Mutating a minibinder against an SPX domain-containing protein

The target, an SPX domain-containing protein from Endopterygota: MKFAEHLSAHITPEWRKQYINYEEMKSLIYAAVEQIPCDDVDPDHLSRYFAKFDEQFFHYCDKELAKINTFYSEKLAEATRKSANLKSELSEVTNDPNSFPKKGILKNRNVSARKIQDLKLAFSEFYLSLILLQNYQNLNFTGFRKILKKHDKVVV

The starting minibinder: MKKEAILELEEQKKKIKELLKEFKELVEQFFKISSKHGDDGSPDEWLELFLQALHAKVKLERHDSDDDDDDDD

Predicted starting complex, target first:
């Protein structure tokens, strides 16, 4: 399966514009290949051609990386806050002075069956959010790895 | 520049791995509390929710990892 198809099929739809713009980067490389100076070209001219292309290409890469790092940092901060909130809720449950009374759990009104069920759901939703963020990172990493490999084939 | 981009992305991987480790520790604490309170749901319901999320992770990684080294893409 081509990476562009894989990326399109596996992005988190709400974050579509935040992923590596793989197709544009690929287009930059192919356009540069089409414009390579022909035979009889002065070696200095060819060298300057590739130097100019590299400057443009890596400027675009830096912009994409900045976009991705900014979004990732925002989502990481959200995840860190949610982790702290869940930790706080667990602490409230464990710090009940009568967490294990001989009269049974029904005497611990701060820990109800509904509270436990709500926590299970919150943990499940949080885990999914972490997996989606990990997938976001994996797709961007793979995209950069592949596009840099493609670049190296052209300019070697 | 190419090495700098790779290093930045690797640093991103470290951060999410740390959060997943924290999540695992919180889940273990929650499971201990749930068991002590005579959890009104079975452990199977709790494990099903966790396994559904883990299954989604495995599915995404399988599509991403195997022999997907087509250079012409």
């Amino acid at each position: 399966m081509k990476f562009a198809e894989h990326l399109s099929a596996h992005i988190t739809p709400e974050w579509r514009k935040q992923y590596i713009n793989y197709e544009e980067m690929k287009s930059l490389i192919y356009a540069a290949v089409e414009q390579i100076p022909c035979d009889d070209v002065d070696p200095d001219h060819l060298s300057r051609y590739f130097a100019k292309f590299d400057e443009q290409f890596f400027h675009y890469c830096d912009k994409e990386l900045a976009k991705i790092n900014t979004f990732y940092s925002e989502k990481l901060a959200e995840a860190t806050r949610k982790s702290a909130n869940l930790k706080s809720e667990l602490s409230e449950v464990t710090n009940d002075p009568n967490s294990f009374p001989k009269k049974g759990i029904l005497k611990n009104r701060n820990v109800s069956a509904r509270k436990i069920q709500d926590l299970k759901l919150a943990f499940s939703e949080f885990y999914l959010s972490l997996i989606l963020l990990q997938n976001y990172q994996n797709l961007n990493f793979t995209g950069f790895r592949k596009i840099l490999k493609k670049h190296d084939k052209v300019v070697v | 520049m190419k090495k700098e981009a790779i290093l930045e992305l690797e640093e991103q991987k470290k951060k999410i791995k740390e959060l997943l480790k924290e999540f695992k520790e919180l889940v273990e604490q929650f499971f201990k509390i749930s068991s002590k309170h005579g959890d009104d749901g079975s452990p199977d319901e709790w494990l099903e929710l966790f396994l559904q999320a883990l299954h989604a992770k495995v599915k995404l990684e399988r599509h991403d990892s195997d022999d997907d080294d087509d250079d012409d893409d």

All structures and effects described here were computed rather than measured.

The first step combined the binder mutations I16S, E22L and L54N. In helix 1, I16 packed against target L130, L133 and Q134, and E22 hydrogen-bonded to target S83; L54, in helix 2, only grazed the target. The predicted result was a setback, and the starting design was retained. N54 gained a hydrogen bond to target Y127, but L22 made no stable contact and S16 touched only target Y72. Shrinking isoleucine to serine probably sacrificed useful hydrophobic packing.

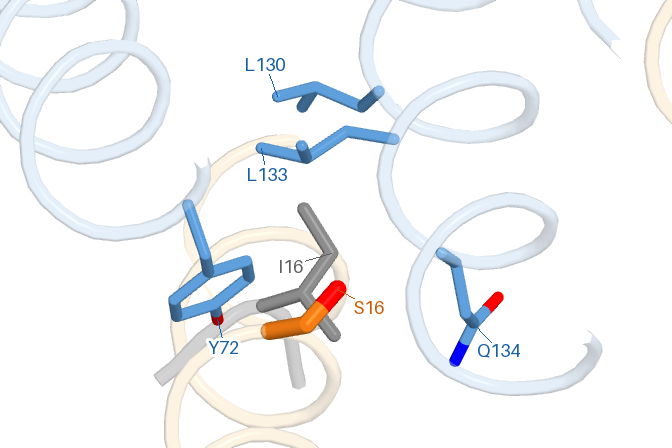
I16S near target Y72, L130, L133 and Q134, with the old side chain gray, the new one orange and target residues blue. These views use one predicted model apiece and draw its polar contacts as dashes; only those that persist from model to model count as bonds in the text.

Next came K2F, L60F and D64N. Binder K2 lay against target F58 and L148 and formed a salt bridge with D152, L60 touched target N135, and D64 was peripheral. The variant was predicted to be affinity-neutral and was set aside. F2 added target L65 and F60 reached target I131 and L132, perhaps only offsetting the lost salt bridge.

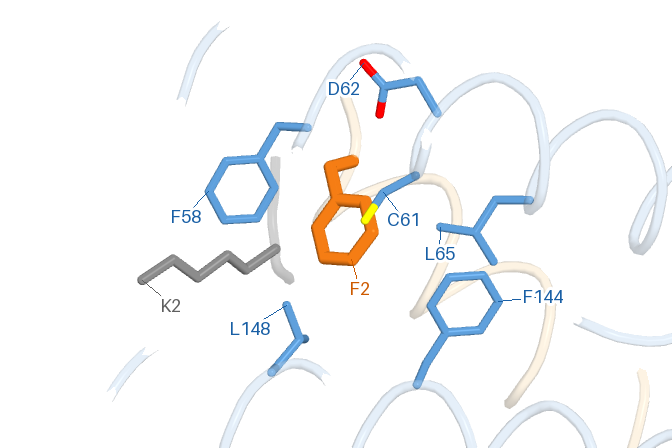
K2F beside target F58, L65 and L148.

M1G, H37Y, D68Q and D73S followed. Binder M1 rested on target F58 and D62, the backbone hydrogen bond at D68 went to target K146, and H37 and D73 made only glancing contact. The binder was predicted to bind as before, and the mutations were dropped. G1 lost its packing, Y37 remained marginal, and Q68 kept the backbone bond, which need not depend on side-chain identity.

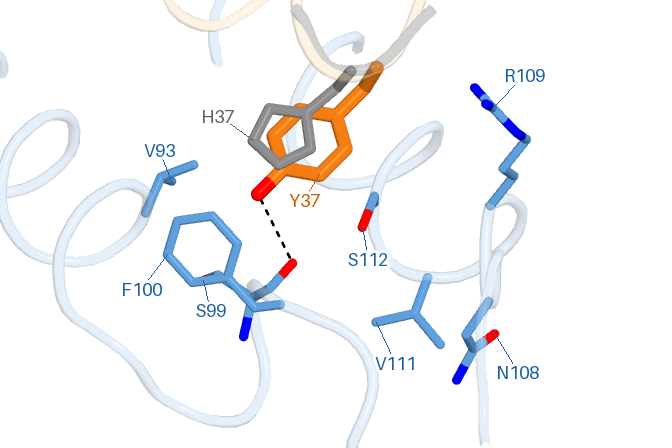
H37Y near target V93, S99, F100 and S112.

D73S was then tested alone, at the end of the binder's acidic tail, where aspartate brushed target K2, K26 and K150. The prediction was a neutral change, and it was not kept. Serine made no lasting contact, suggesting that this terminal charge contributed little.

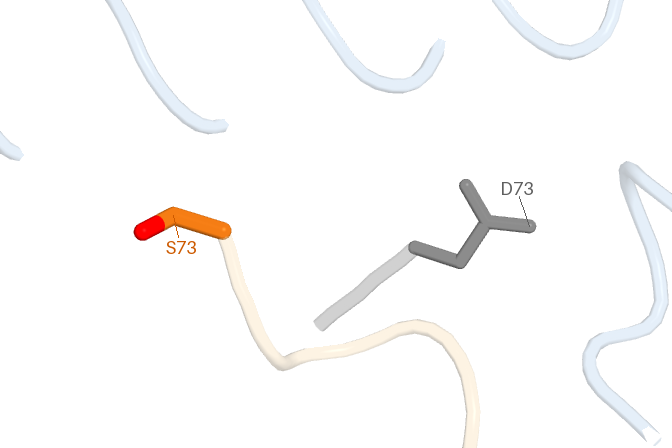
D73S, with no target residue close enough to draw.

The next step made E10W, L20H and F30I along helix 1. E10 touched target F141, L20 packed on target Y127 and L130, and F30 sat among target L90, I116, L119, K120 and F123. The combination was predicted to reduce affinity sharply and was discarded. No reliable complex emerged, so contacts could not explain the loss. A polar histidine or a β-branched isoleucine may have fitted these hydrophobic sites poorly.

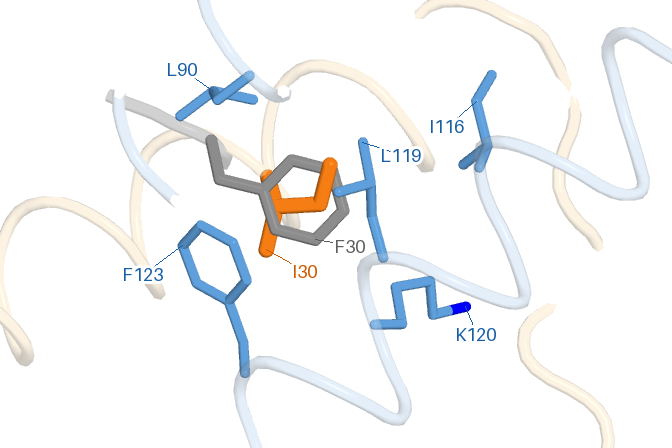
F30I with target L90, I116, L119, K120 and F123.

L9V, I33H and D73Q were tried together. Binder L9 packed against target L65, F141 and F144, I33 touched target T94, and D73 hardly engaged the target. The binder was predicted to bind far more loosely, and the starting design stood. Again the model found no convincing pose. Since position 73 had tolerated serine, the two helix mutations were the likelier causes.

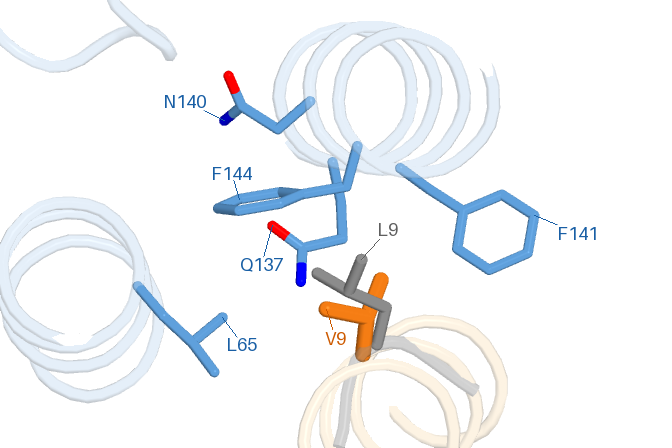
L9V with target L65, Q137, F141 and F144.

D73Y placed an aromatic ring at that loosely held terminus. The predicted effect was neutral, and aspartate stayed. Y73 packed on target F3, H6 and K146 and made a backbone hydrogen bond with target M1. Contacts from a presumably flexible tail may be worth little, because ordering it costs entropy.

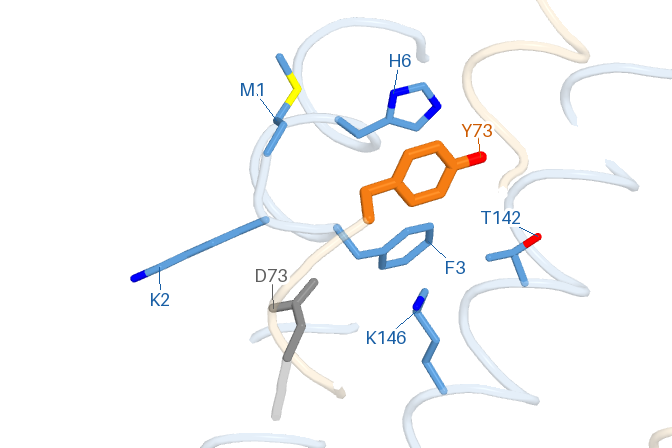
D73Y near target M1, F3, H6 and K146.

D72K reversed the charge of the neighboring binder residue, which skimmed target K150. It was computed to be affinity-neutral and was not retained. K72 found no steady partner, again suggesting that a single charge at the tail's end mattered little.

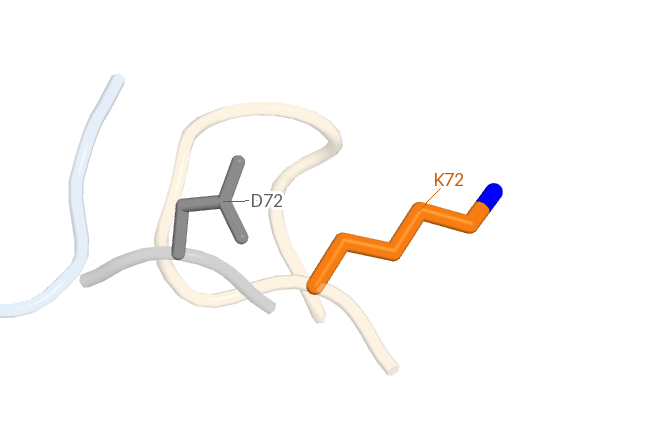
D72K, with no target residue within drawing range.

L9T, F30L and L54I returned to the helices, where L9 met target L65, F141 and F144, F30 occupied the patch around target L90 and F123, and L54 grazed target Y127 and I131. Predicted binding was about unchanged, so the starting design remained. T9 kept F141, L30 kept all its predecessor's partners except I116, and I54 lost contact. Leucine apparently sufficed at position 30, and the tolerance of threonine argued against size alone explaining the earlier result with L9V.

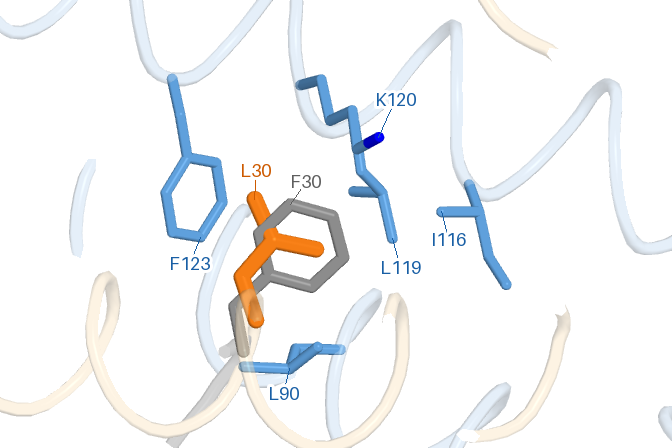
F30L among target L90, I116, L119, K120 and F123.

Q12L altered a helix 1 glutamine that hydrogen-bonded to target N69 and packed on Y72 and Q137. The prediction was an improvement, and this became the best design so far. L12 gave up the bond to N69 but packed against target Y72 and L76, while the binder's N-terminal contacts rearranged. As the only mutation, it earned the credit: an aromatic ring and a leucine probably favored a nonpolar partner over an amide.

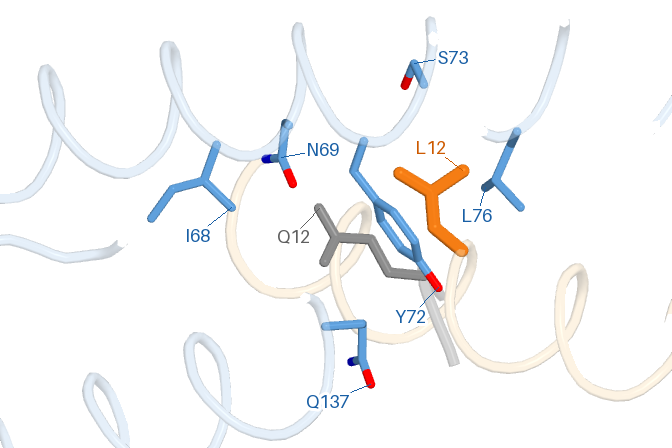
Q12L near target N69, Y72, L76 and Q137.

On this background came L26N, V27L, H37M and K57T. L26 packed on target K87 and F123, V27 on F123 and H37 on F100, while K57 touched target I131 and hydrogen-bonded to Q134. The variant was predicted to reduce affinity and was rejected. L27 kept its contact and M37 reached target V93, S99 and I116 as well, but N26 lost K87 and T57 lost both partners. Those losses plausibly outweighed the methionine's added packing.

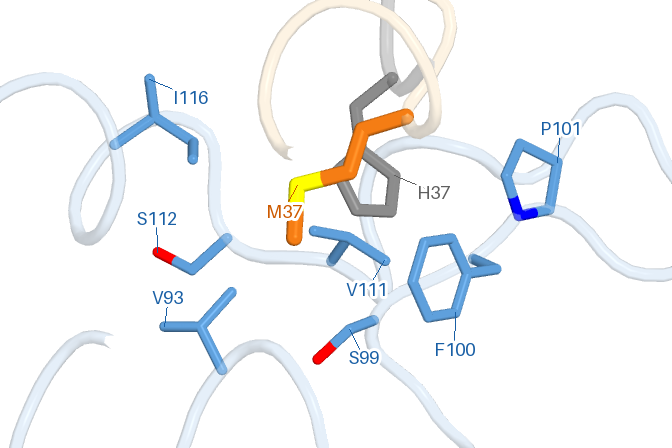
H37M near target V93, S99, F100 and I116.

F30W, I33Y and W46F were combined next. F30 lay in its largely hydrophobic patch, I33 touched target L90 and T94, and W46, in helix 2, rested on target K120 and S124. The binder was predicted to bind more tightly, and all three were carried forward. W30 retained target L90, L119, K120 and F123, and F46 retained K120. Y33 packed on target T94 and F100 and hydrogen-bonded to the T94 backbone. Tyrosine's reach and hydroxyl offered a plausible explanation, although no mutation was isolated.

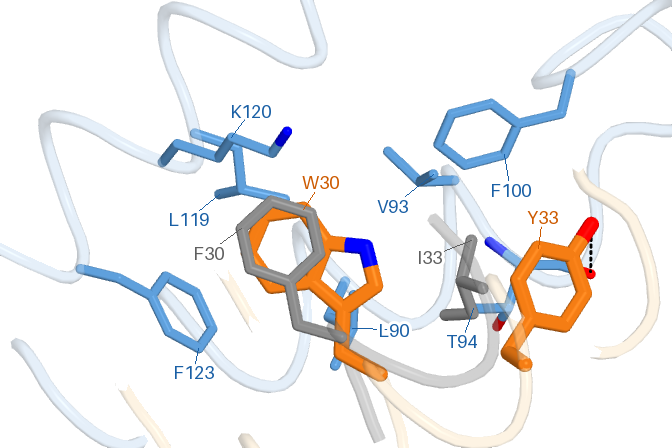
F30W and I33Y with target L90, T94, F100, K120 and F123.

The following step made K15P, L26A, K57F and D69L. K15 touched target L76, L26 met target K87, L90 and F123, K57 hydrogen-bonded to target Q134, and D69 was peripheral. The predicted outcome was a large setback, and none was kept. L69 gained packing on target F3 and H6, but A26 held only F123, and F57 packed on I131 and Q134 without the hydrogen bond. P15 still touched L76, though a mid-helix proline, lacking an amide hydrogen, may have strained the helix.

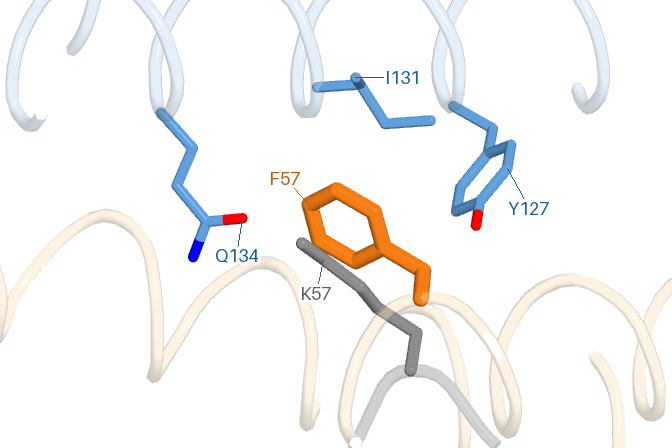
K57F beside target Y127, I131 and Q134.

K2V, A5K, L19I and D66K came next. Binder K2 touched target D62, A5 contacted target L65 and N69, L19 packed on target A79 and T80, and D66 had no stable partner. The variant was predicted to enhance affinity and became the best design so far. V2 nestled against target F58, C61, D62 and L65, K5 formed a salt bridge with D62, and I19 shifted onto target F126 and L130. K66 remained unengaged. Better hydrophobic packing and charge pairing probably both helped, but their shares were unresolved.

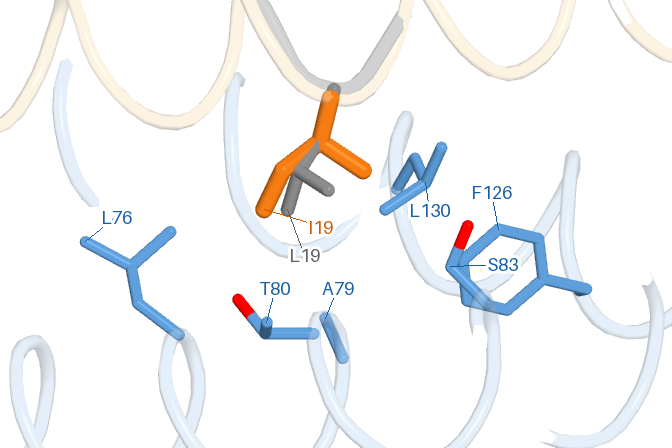
L19I among target A79, T80, F126 and L130.

E10Q, L20F and L47Y then changed residues touching target F141, Y127 and, faintly, K120, respectively. The binder was predicted to bind more loosely, and the mutations were abandoned. Q10 kept F141, Y47 made no steady contact, and F20 spread onto target L130, I131 and Q134. Meanwhile binder I16 and K57 lost their interactions with Q134, so the larger ring may have displaced useful neighbors.

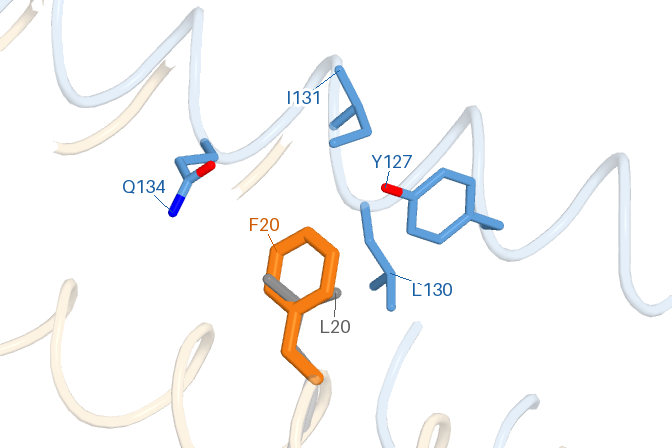
L20F against target Y127, L130, I131 and Q134.

E8N, L12I and F46W followed. E8 hydrogen-bonded to target N69, L12 packed on target Y72 and L76, and F46 on target K120. The prediction was a large setback, leaving the best design so far unchanged. N8 lost contact, I12 lost L76, and binder V2 and K5 lost packing on target D62, although W46 added target F123. Shorter reach at position 8 and β-branching at 12 may have unsettled this end of helix 1.

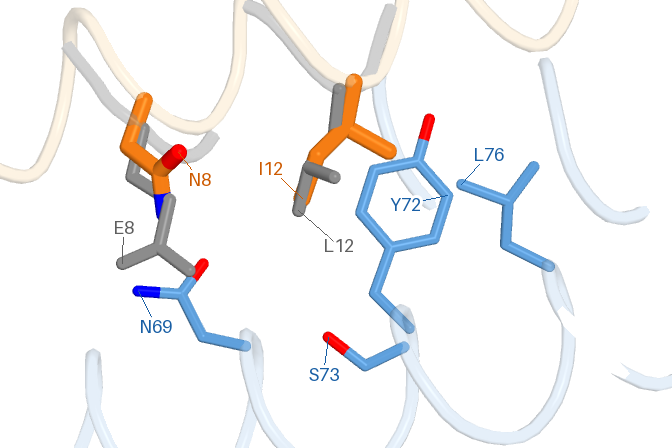
L12I and E8N near target N69, Y72 and L76.

E18G removed a helix 1 side chain with no regular target contact. It was predicted to be affinity-neutral and was not adopted. G18 also touched nothing, and the position seemed forgiving despite glycine's low helix propensity.

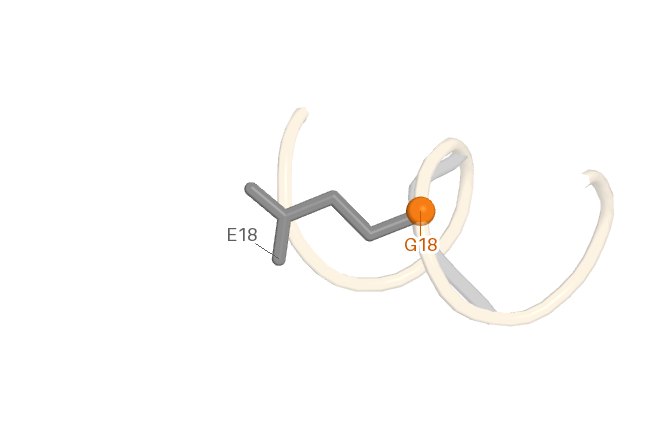
E18G, with no target residue near enough to show.

M1L, E8P, L20Y and D70E were then combined. Binder M1 grazed target D62, E8 hydrogen-bonded to target N69, L20 packed on target Y127, and D70 made a backbone hydrogen bond to target K146. The binder was predicted to bind more loosely, so these were rejected. L1 made no contact, E70 kept its bond, and Y20 gained hydrogen bonds to target Q134 and the L130 and I131 backbone. However, P8 lost the bond to N69, and binder V2 left target C61, D62 and L65. Proline may have distorted the helix, though the tyrosine could also have contributed.

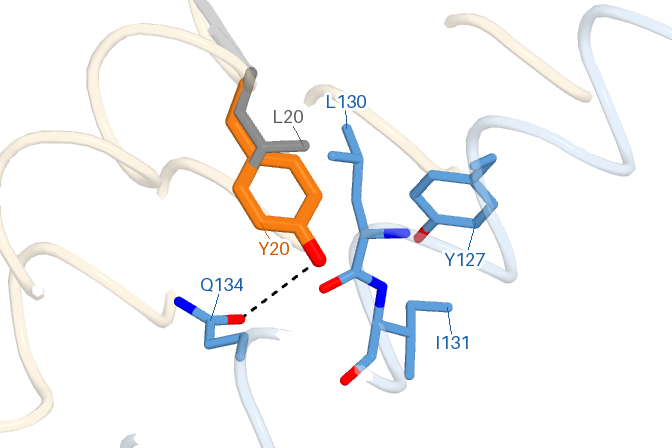
L20Y beside target Y127, L130, I131 and Q134.

The best design overall carried K2V, A5K, Q12L, L19I, F30W, I33Y, W46F and D66K. It had a confidently modelled interface and was predicted to bind far better than the start.

Its sequence: MVKEKILELEELKKKIKEILKEFKELVEQWFKYSSKHGDDGSPDEFLELFLQALHAKVKLERHDSKDDDDDDD

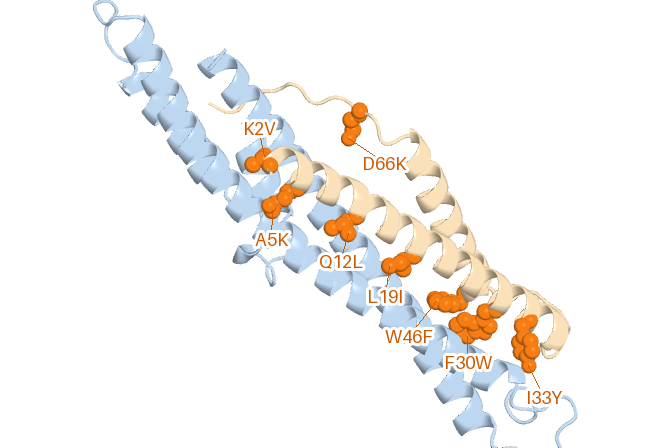
The final complex, with the target pale blue, the binder pale orange and side chains that differ from the start as orange spheres.

For this target, the predictions favored a long hydrophobic face on binder helix 1. Leucine at 12, against target Y72 and L76, had the clearest support. The rest, inferred from contacts and combined mutations, comprised aliphatic residues at 2, 9, 16, 19 and 26, phenylalanine at 23 against target F123, F126 and Y127, and a large nonpolar residue at 30 near target L90 and F123. Favored polar partners were binder K5 for target D62, E8 for N69, Y33 for the T94 backbone and K57 for Q134.

The predictions disfavored variants with prolines in helix 1, small or polar residues at 16 or 26, or replacements for E8, L20 or K57, although each was tested only alongside other mutations. Single changes at 18, 72 and 73 made little difference, and extra contacts alone did not ensure tighter predicted binding.